# Nanobody variants against an Archaeoglobaceae RelE/StbE toxin

The target was a RelE/StbE replicon stabilization toxin from Archaeoglobaceae.

Target sequence: MSFKVELSERAVKDLKKFGKKDLERVFKTIEKLDDPFSLDIKKIKGNIYRVKAGRKIRLIIEIDFKEMTVLVARIDWRDRVYDRL

Starting nanobody and first template, numbered sequentially along the chain: QVQLQESGGGLVQAGGSLRLSCTTSGRTSSINVLSWFRQAPGEEREFVGAIIVDTDIAYYADSVKGRFTISRDNAKNTFYLQMNSLKTEDTAVYYCAANSRNSTHDRADAFDYWGQGTQVTVSS

Modelled complex:
């Protein structure tokens, strides 16, 4: 099963927080989101899930099962990513 | 509608360098991601790297990291692939691609617009 993966405008701007090595982890994680349930994801509420990108970084994603899309809504450090849900 | 045209391909010896150009035209203000793919005979198109226009953040396939660099010249509606330390396995037709979404996949089906390709041949 293959999902389209997109970043929100907010998530694109969130990328500026990270240095090269951390961005590599983020993009490798995004590559795998075309099969989101192959990852260790955690349901937060509704269609919103959390995905780990290494120890320190978290992605907040929205999965649309009708349109078969994953939207990366936020990318942040694990201790900050829930502050604005 | 966006049109893309690659140039700069050619024959180069292993260890050498080449710079590919991709000129964009049409509705270029709607482009969010620009990318390079390559295809060797009998193989699927392989992701090489991409750049996010809004942030100028680039990312690359593991096979080319440290050797290839993507850059942009907004004044010329052109982006580049600088290829250094070329290997014979880099031989392929190189394609530039674009999309108007923030699809940052390494998959060809995430891209809406494609150039016709330019041949790069790396000889030993």
């Amino acid at each position: 099963m293959s999902f389209k993966v997109e970043l929100s405008e907010r998530a694109v701007k969130d990328l500026k927080k990270f240095g090269k090595k951390d961005l590599e982890r983020v993009f490798k994680t995004i590559e795998k989101l075309d099969d989101p349930f192959s990852l260790d994801i955690k349901k937060i509420k509704g269609n919103i899930y959390r995905v780990k990108a290494g120890r320190k970084i978290r992605l907040i994603i929205e999965i649309d099962f009708k349109e078969m899309t994953v939207l990366v809504a936020r990318i942040d450090w694990r201790d900050r990513v829930y502050d604005r849900l | 509608q966006v049109q893309l045209q690659e140039s700069g391909g050619g024959l180069v010896q292993a260890g050498g360098s080449l710079r590919l150009s991709c000129t964009t035209s049409g509705r270029t203000s709607s482009i969010n991601v620009l990318s390079w793919f390559r295809q060797a005979p009998g193989e699927e198109r392989e992701f090489v790297g991409a750049i996010i226009v809004d942030t100028d953040i680039a990312y690359y396939a593991d096979s080319v990291k440290g050797r290839f660099t993507i850059s942009r010249d907004n004044a010329k509606n052109t982006f580049y692939l600088q290829m250094n330390s070329l290997k014979t396995e880099d031989t392929a037709v190189y394609y530039c691609a674009a999309n108007s979404r923030n699809s940052t996949h390494d998959r060809a089906d995430a891209f809406d617009y494609w150039g016709q390709g330019t041949q790069v041949t790396v000889s030993s």

All structures and binding effects were computed, and confirming them would take experiments.

## 1. N102D + D106K

In the binder's CDR3, N102 hydrogen-bonded to the backbone of target L7 and lay against L7 and V12, while D106 sat beside the like-charged target E31. The changes were predicted to diminish binding sharply, and the template was kept. No reliable pose emerged, although a carboxylate beside two nonpolar side chains may have been costly.

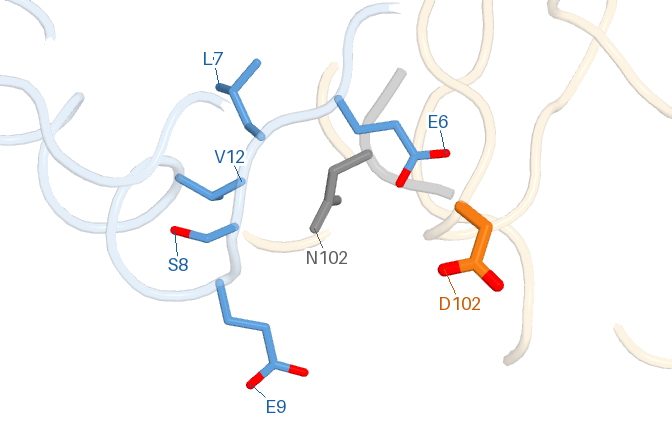
N102D overlaid on the template's pose, with the old side chain gray, the new one orange and target residues, including L7 and V12, blue. In every panel, a dashed line is a polar contact in that particular model; some don't hold up in repeat predictions, and the text doesn't count them.

## 2. R101K + S103Y

Binder R101 formed a salt bridge with target E6, and binder S103 only grazed target V5 and E6. The design came out behind in the prediction. Lysine preserved the charge and tyrosine added bulk, but the binder's placement was too uncertain to implicate either.

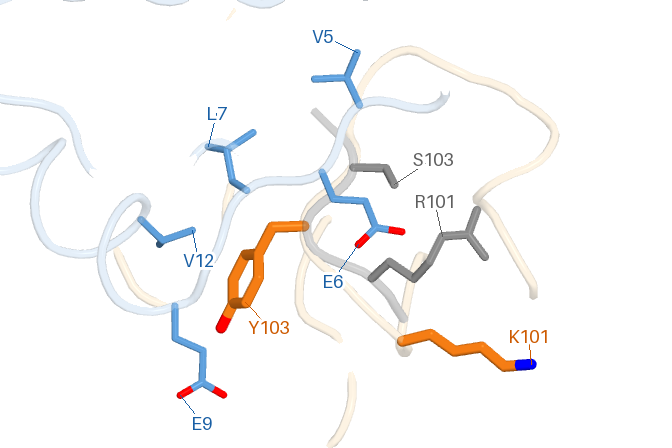
R101K + S103Y with target V5, E6, L7, E9 and V12.

## 3. N102S + D106R

These changes replaced the asparagine lying on target L7 and V12 and the aspartate facing target E31. The design was far inferior by the score. No dependable pose was obtained, so losing nonpolar contact through the shorter serine remained only a possible cause.

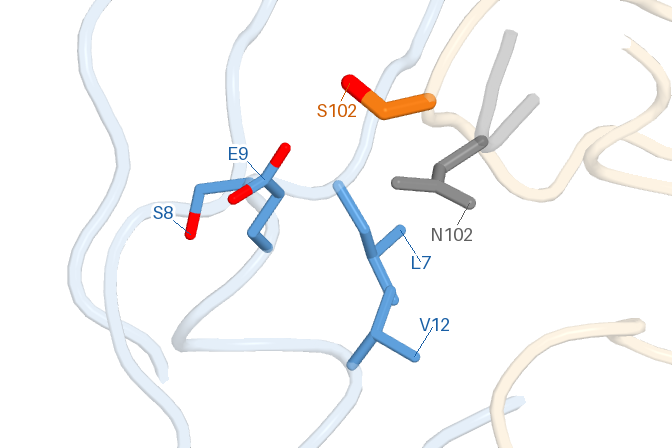
N102S with target L7, S8, E9 and V12.

## 4. R101G + N102D

Binder R101 paired with target E6, and its neighbour N102 met target L7 and V12. The modelled interface deteriorated severely. The new contacts could not be assigned, but glycine could form no salt bridge, and the loop had become more negative near acidic target residues.

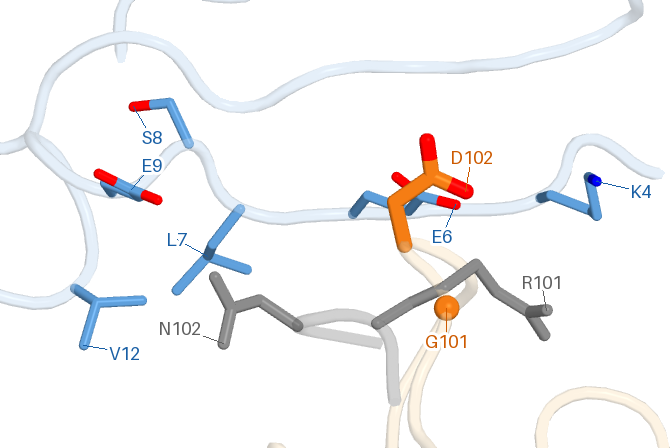
R101G + N102D overlaid on the template's pose, with target E6, L7, E9 and V12.

## 5. T55V + H105N

T55 in CDR2 rested on target V12 and K16, and H105 in CDR3 on target V5. The pair was predicted to boost binding greatly, and this design became the template. Both new residues kept the same partners, so the contacts did not explain the gain. Valine, with a methyl in place of threonine's hydroxyl, may have suited the nonpolar helix surface, and asparagine may have fitted better along the target strand.

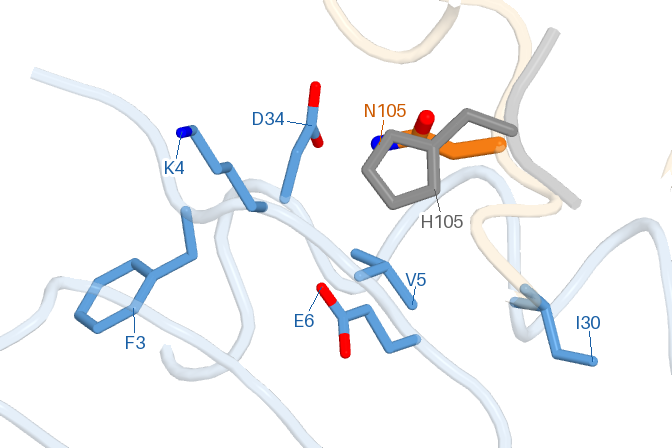
H105N with target F3, K4, V5, I30 and D34.

## 6. I57V + N102D

I57 in CDR2 sat among target L15, L23 and F27, while binder N102 adjoined target L7 and V12. The design came out far behind in the prediction and lacked a trustworthy pose. Every design containing N102D had now fared badly, which cast suspicion on the aspartate, although it was never changed alone.

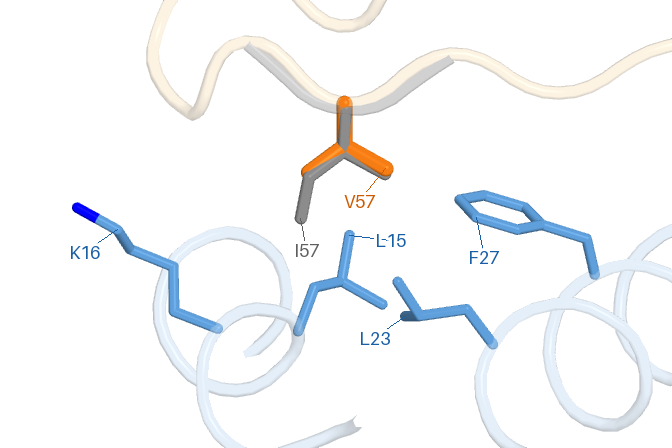
I57V overlaid on the template's pose, with target L15, K16, L23 and F27.

## 7. N102S + D106R

The changes of design 3 were applied to the newer template, where N102 still touched target L7 and V12 and D106 faced target E31. The result was inferior by the score. Binder R106 made a salt bridge with E31, but S102 retained only the bond between its backbone and that of L7. Binder R101 also lost its bridge to target E6, and N105 its packing against target V5. These losses probably outweighed the new charge pair.

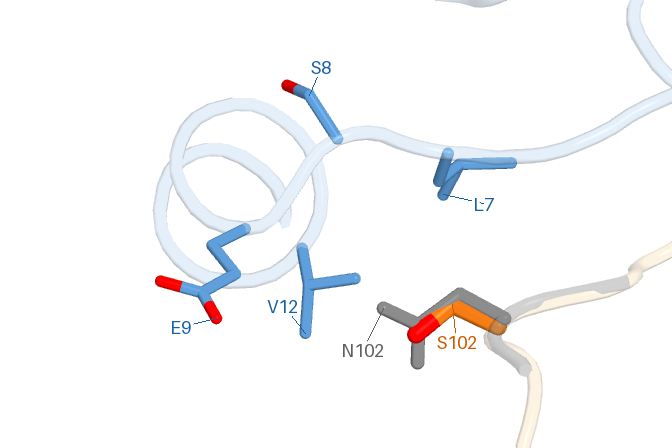
N102S alongside target L7, S8, E9 and V12.

## 8. I57L + R101T

Binder I57 contacted target L15, L23 and F27, and binder R101 bridged to target E6. Replacing both was predicted to diminish binding greatly. The complex could not be modelled with confidence, leaving both the altered branching and the missing positive charge as possible causes.

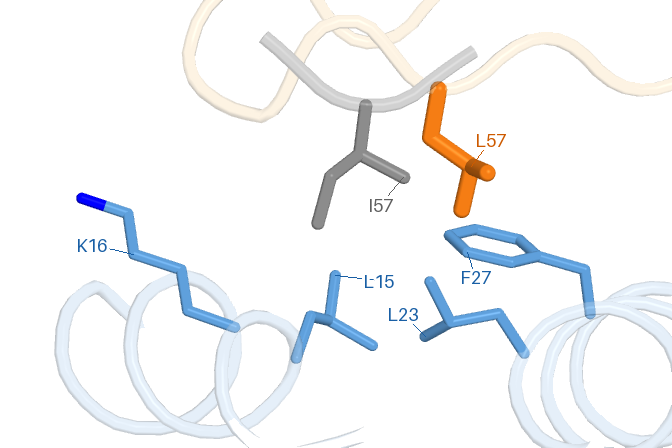
I57L with target L15, K16, L23 and F27.

## 9. I52L + D106R

I52 in CDR2 leaned on target F27, and binder D106 remained next to target E31. The design came out ahead in the prediction and became the template. L52 kept the F27 contact, R106 formed a salt bridge with E31, and binder S103 gained a hydrogen bond to the backbone of target V5. Turning repulsion into attraction plausibly helped now that N102 was left intact, though the leucine may also have contributed.

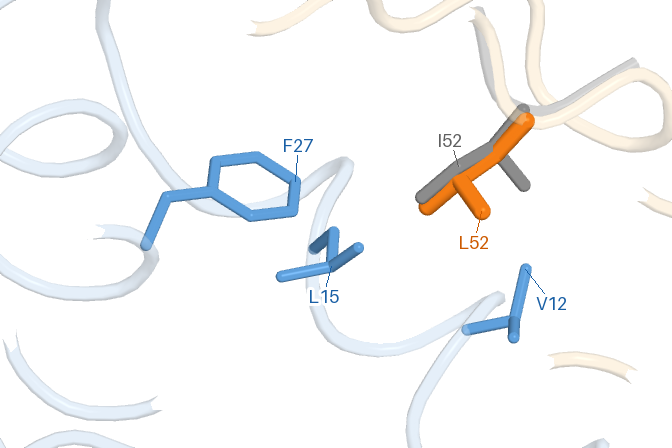
I52L with target V12, L15 and F27.

## 10. V55I + S103T

Binder V55 touched target V12 and K16, and binder S103 hydrogen-bonded to the backbone of target V5. With an extra carbon at each position, the modelled interface deteriorated. I55 additionally reached target L15 and T103 kept the hydrogen bond, so the contacts offered no clear explanation.

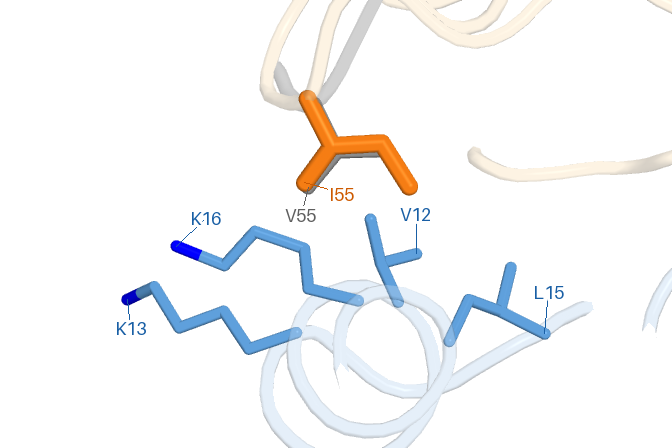
V55I with target V12, K13, L15 and K16.

## 11. N102L + T104V

Binder N102 and T104 made backbone-to-backbone hydrogen bonds with target L7 and V5, respectively. Both lay against L7, and N102 also met target V12. The design was superior by the score and was carried forward as the template. The backbone bonds persisted, while L102 added contact with target E9, and V104 with target V5 and I30. Covering this largely nonpolar surface with aliphatic side chains apparently outweighed the loss of binder R101's packing on target E6 and of S103's hydrogen bond.

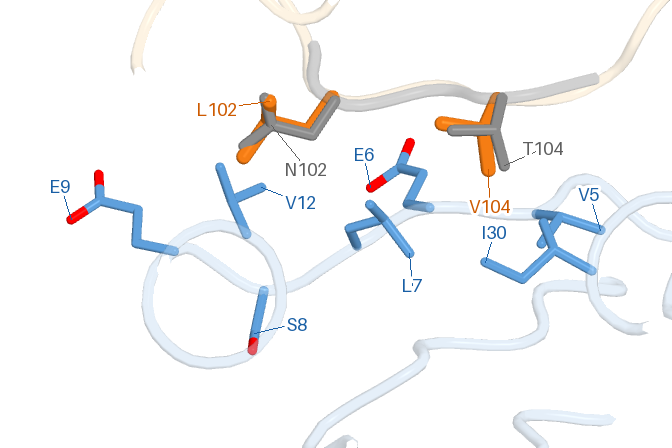
N102L + T104V with target V5, L7, E9, V12 and I30.

## 12. D56G + S100D

Neither D56 in CDR2 nor S100 in CDR3 had a persistent contact with the target. The design came out about level in the prediction, and the template was retained. The replacements did not engage the target either, which probably explained why moving a negative charge mattered so little.

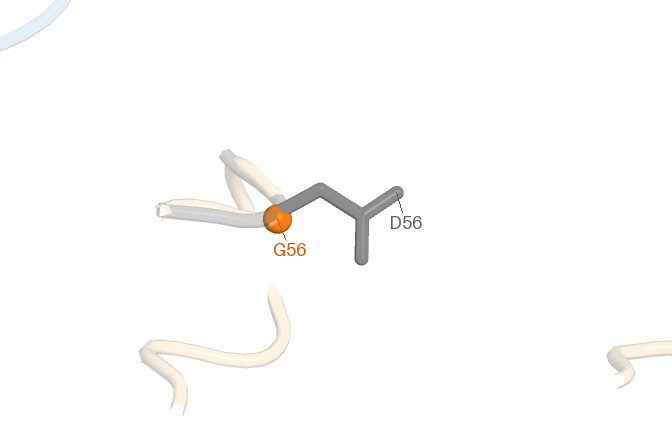
D56G, with no target residue near enough to be drawn.

## 13. I57V + V104A

Binder I57 nestled against target L15, K16, L23 and F27, and binder V104 against target V5, L7 and I30. Shortening both was predicted to diminish binding substantially. V57 no longer reached L15 or K16, and A104 lost I30 despite keeping its backbone bond. The smaller side chains probably left these hydrophobic patches underfilled.

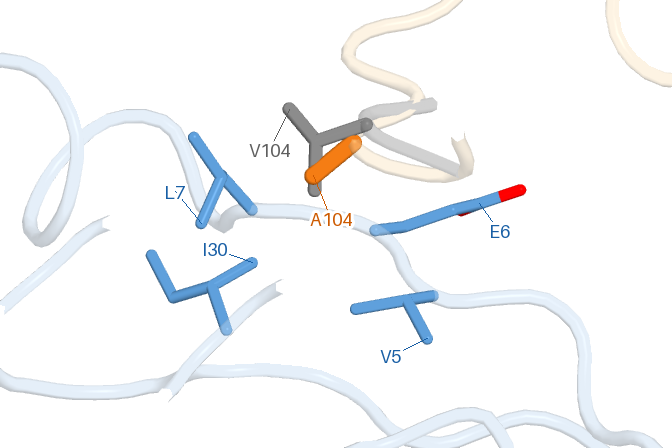
V104A with target V5, E6, L7 and I30.

## 14. S103N + R106S

Binder S103 lightly brushed target V5 and E6, whereas R106 bridged to target E31 and hydrogen-bonded to the backbone of target F27. The design was inferior by the score. N103 remained peripheral, S106 made no lasting contact, and binder framework residue D62 now lay near the like-charged E31. Losing the arginine's interactions was the likelier cause.

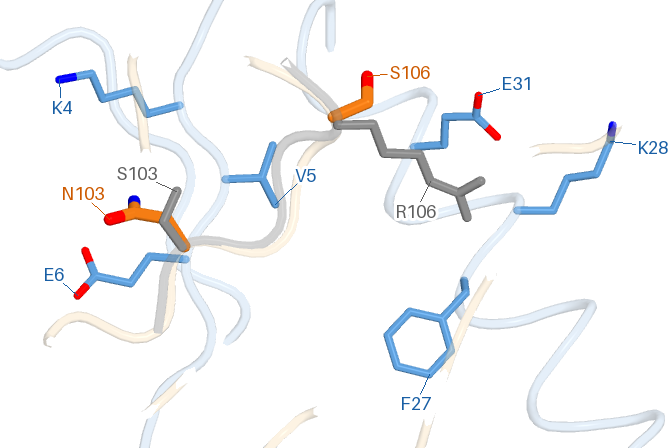
S103N + R106S with target K4, V5, E6, F27 and E31.

## 15. R101G + L102V

Binder R101 paired with target E6, while binder L102 spanned target L7, E9 and V12. The modelled interface deteriorated markedly. G101 made no stable contact, and V102 held only L7. In CDR2, D54 lost a salt bridge to target K13 and I57 lost target K16, suggesting that the disturbance spread beyond CDR3.

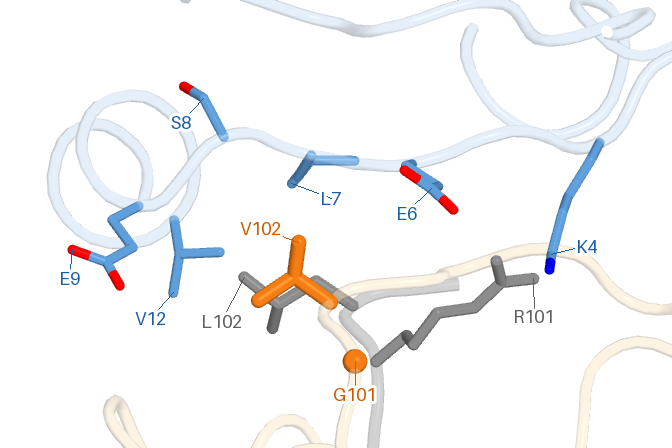
R101G + L102V with target E6, L7, E9 and V12.

## 16. L52E + Y59R

Binder L52 and Y59 both lay against the ring of target F27. The design came out far behind in the prediction. Both replacements still touched F27, and R59 gained a salt bridge with target E31. However, binder V55 moved from target V12 and K16 to L23 and F27, and binder D54 parted from target K13. Placing charges around the aromatic ring seemed to have displaced CDR2.

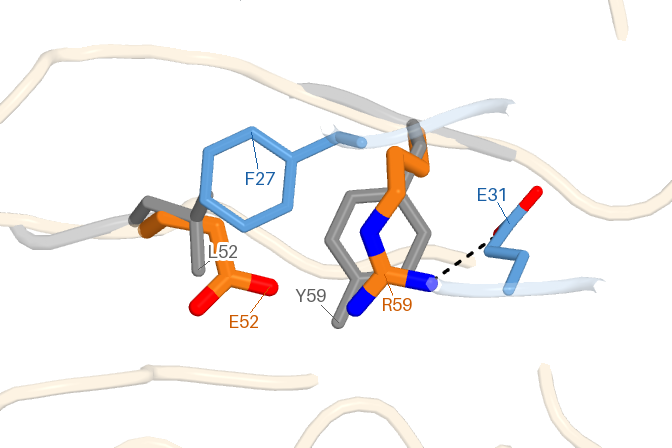
L52E + Y59R with target F27 and E31, the template overlaid on the new pose.

## 17. V55R + L102Y

Binder V55 contacted target V12 and K16, and binder L102 contacted target L7, E9 and V12. The larger residues were predicted to diminish binding strongly. R55 kept its partners, but Y102 lost E9, and binder D54 and I57 lost target K13 and K16, respectively. Crowding around V12, or a positive charge near those lysines, could have been responsible.

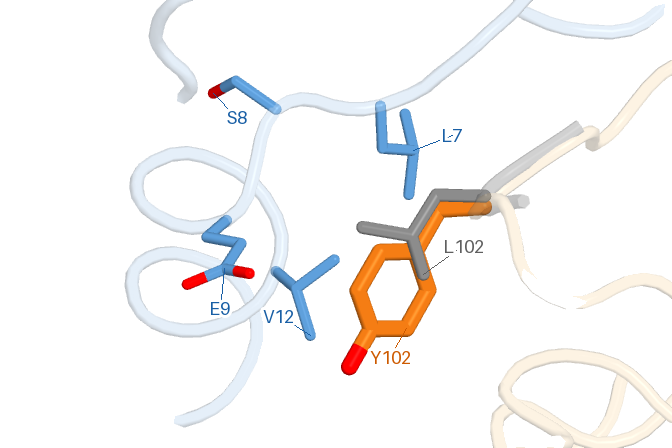
L102Y with target L7, S8, E9 and V12.

## 18. Y59V + R101H

Binder Y59 rested against target F27, and R101 supplied the salt bridge to target E6. The design was far inferior by the score. V59 still met F27, but H101 scarcely reached E6. Binder I57 also lost target K16, and binder K65 approached the like-charged target K28. The broken bridge and the smaller surface offered to F27 may both have counted.

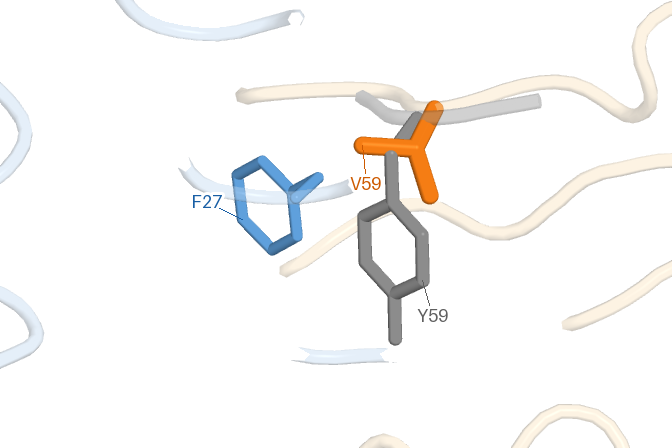
Y59V with target F27.

## The best design and what the predictions favored

Design 11 was the best overall, with a confidently modelled interface and predicted binding far ahead of the start. It carried I52L + T55V + N102L + T104V + H105N + D106R.

Final sequence: QVQLQESGGGLVQAGGSLRLSCTTSGRTSSINVLSWFRQAPGEEREFVGAILVDVDIAYYADSVKGRFTISRDNAKNTFYLQMNSLKTEDTAVYYCAANSRLSVNRRADAFDYWGQGTQVTVSS

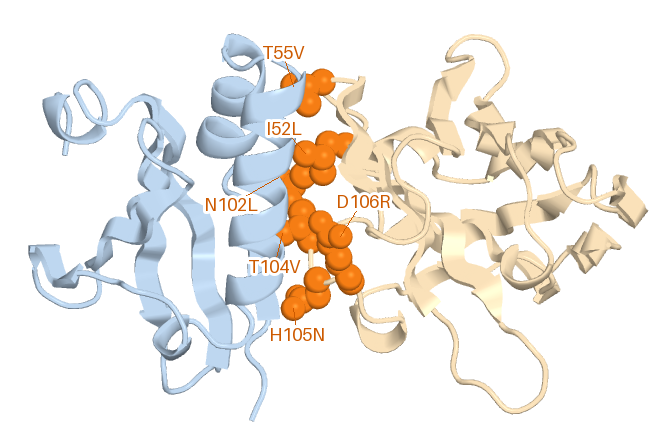
The final complex, with the target pale blue, the binder pale orange and side chains differing from the start as orange spheres.

Because changes came in pairs, preferences at single positions were inferences. In CDR3, the predictions favored a backbone paired with the target strand at V5 and L7, with aliphatic binder residues L102 and V104 covering target V5, L7, V12 and I30. Binder N105 added hydrogen bonds to the backbone of target F3 and V5. Arginines at binder positions 101 and 106 complemented target E6 and E31, and binder R107 hydrogen-bonded to target S2.

In CDR2, the predictions favored aliphatic L52, V55 and I57 and aromatic Y59 against the target's helical surface of V12, L15, K16, L23 and F27. Acidic binder residues D54 and D62 paired with target K13 and K28, while binder positions 56 and 100 tolerated the changes tried.

The predictions disfavored binders with aspartate or a short side chain at 102, smaller residues at 57, 59 or 104, extra bulk at 55, 102 or 103, charges at 52, 55 or 59, or loss of the arginine at 101 or 106.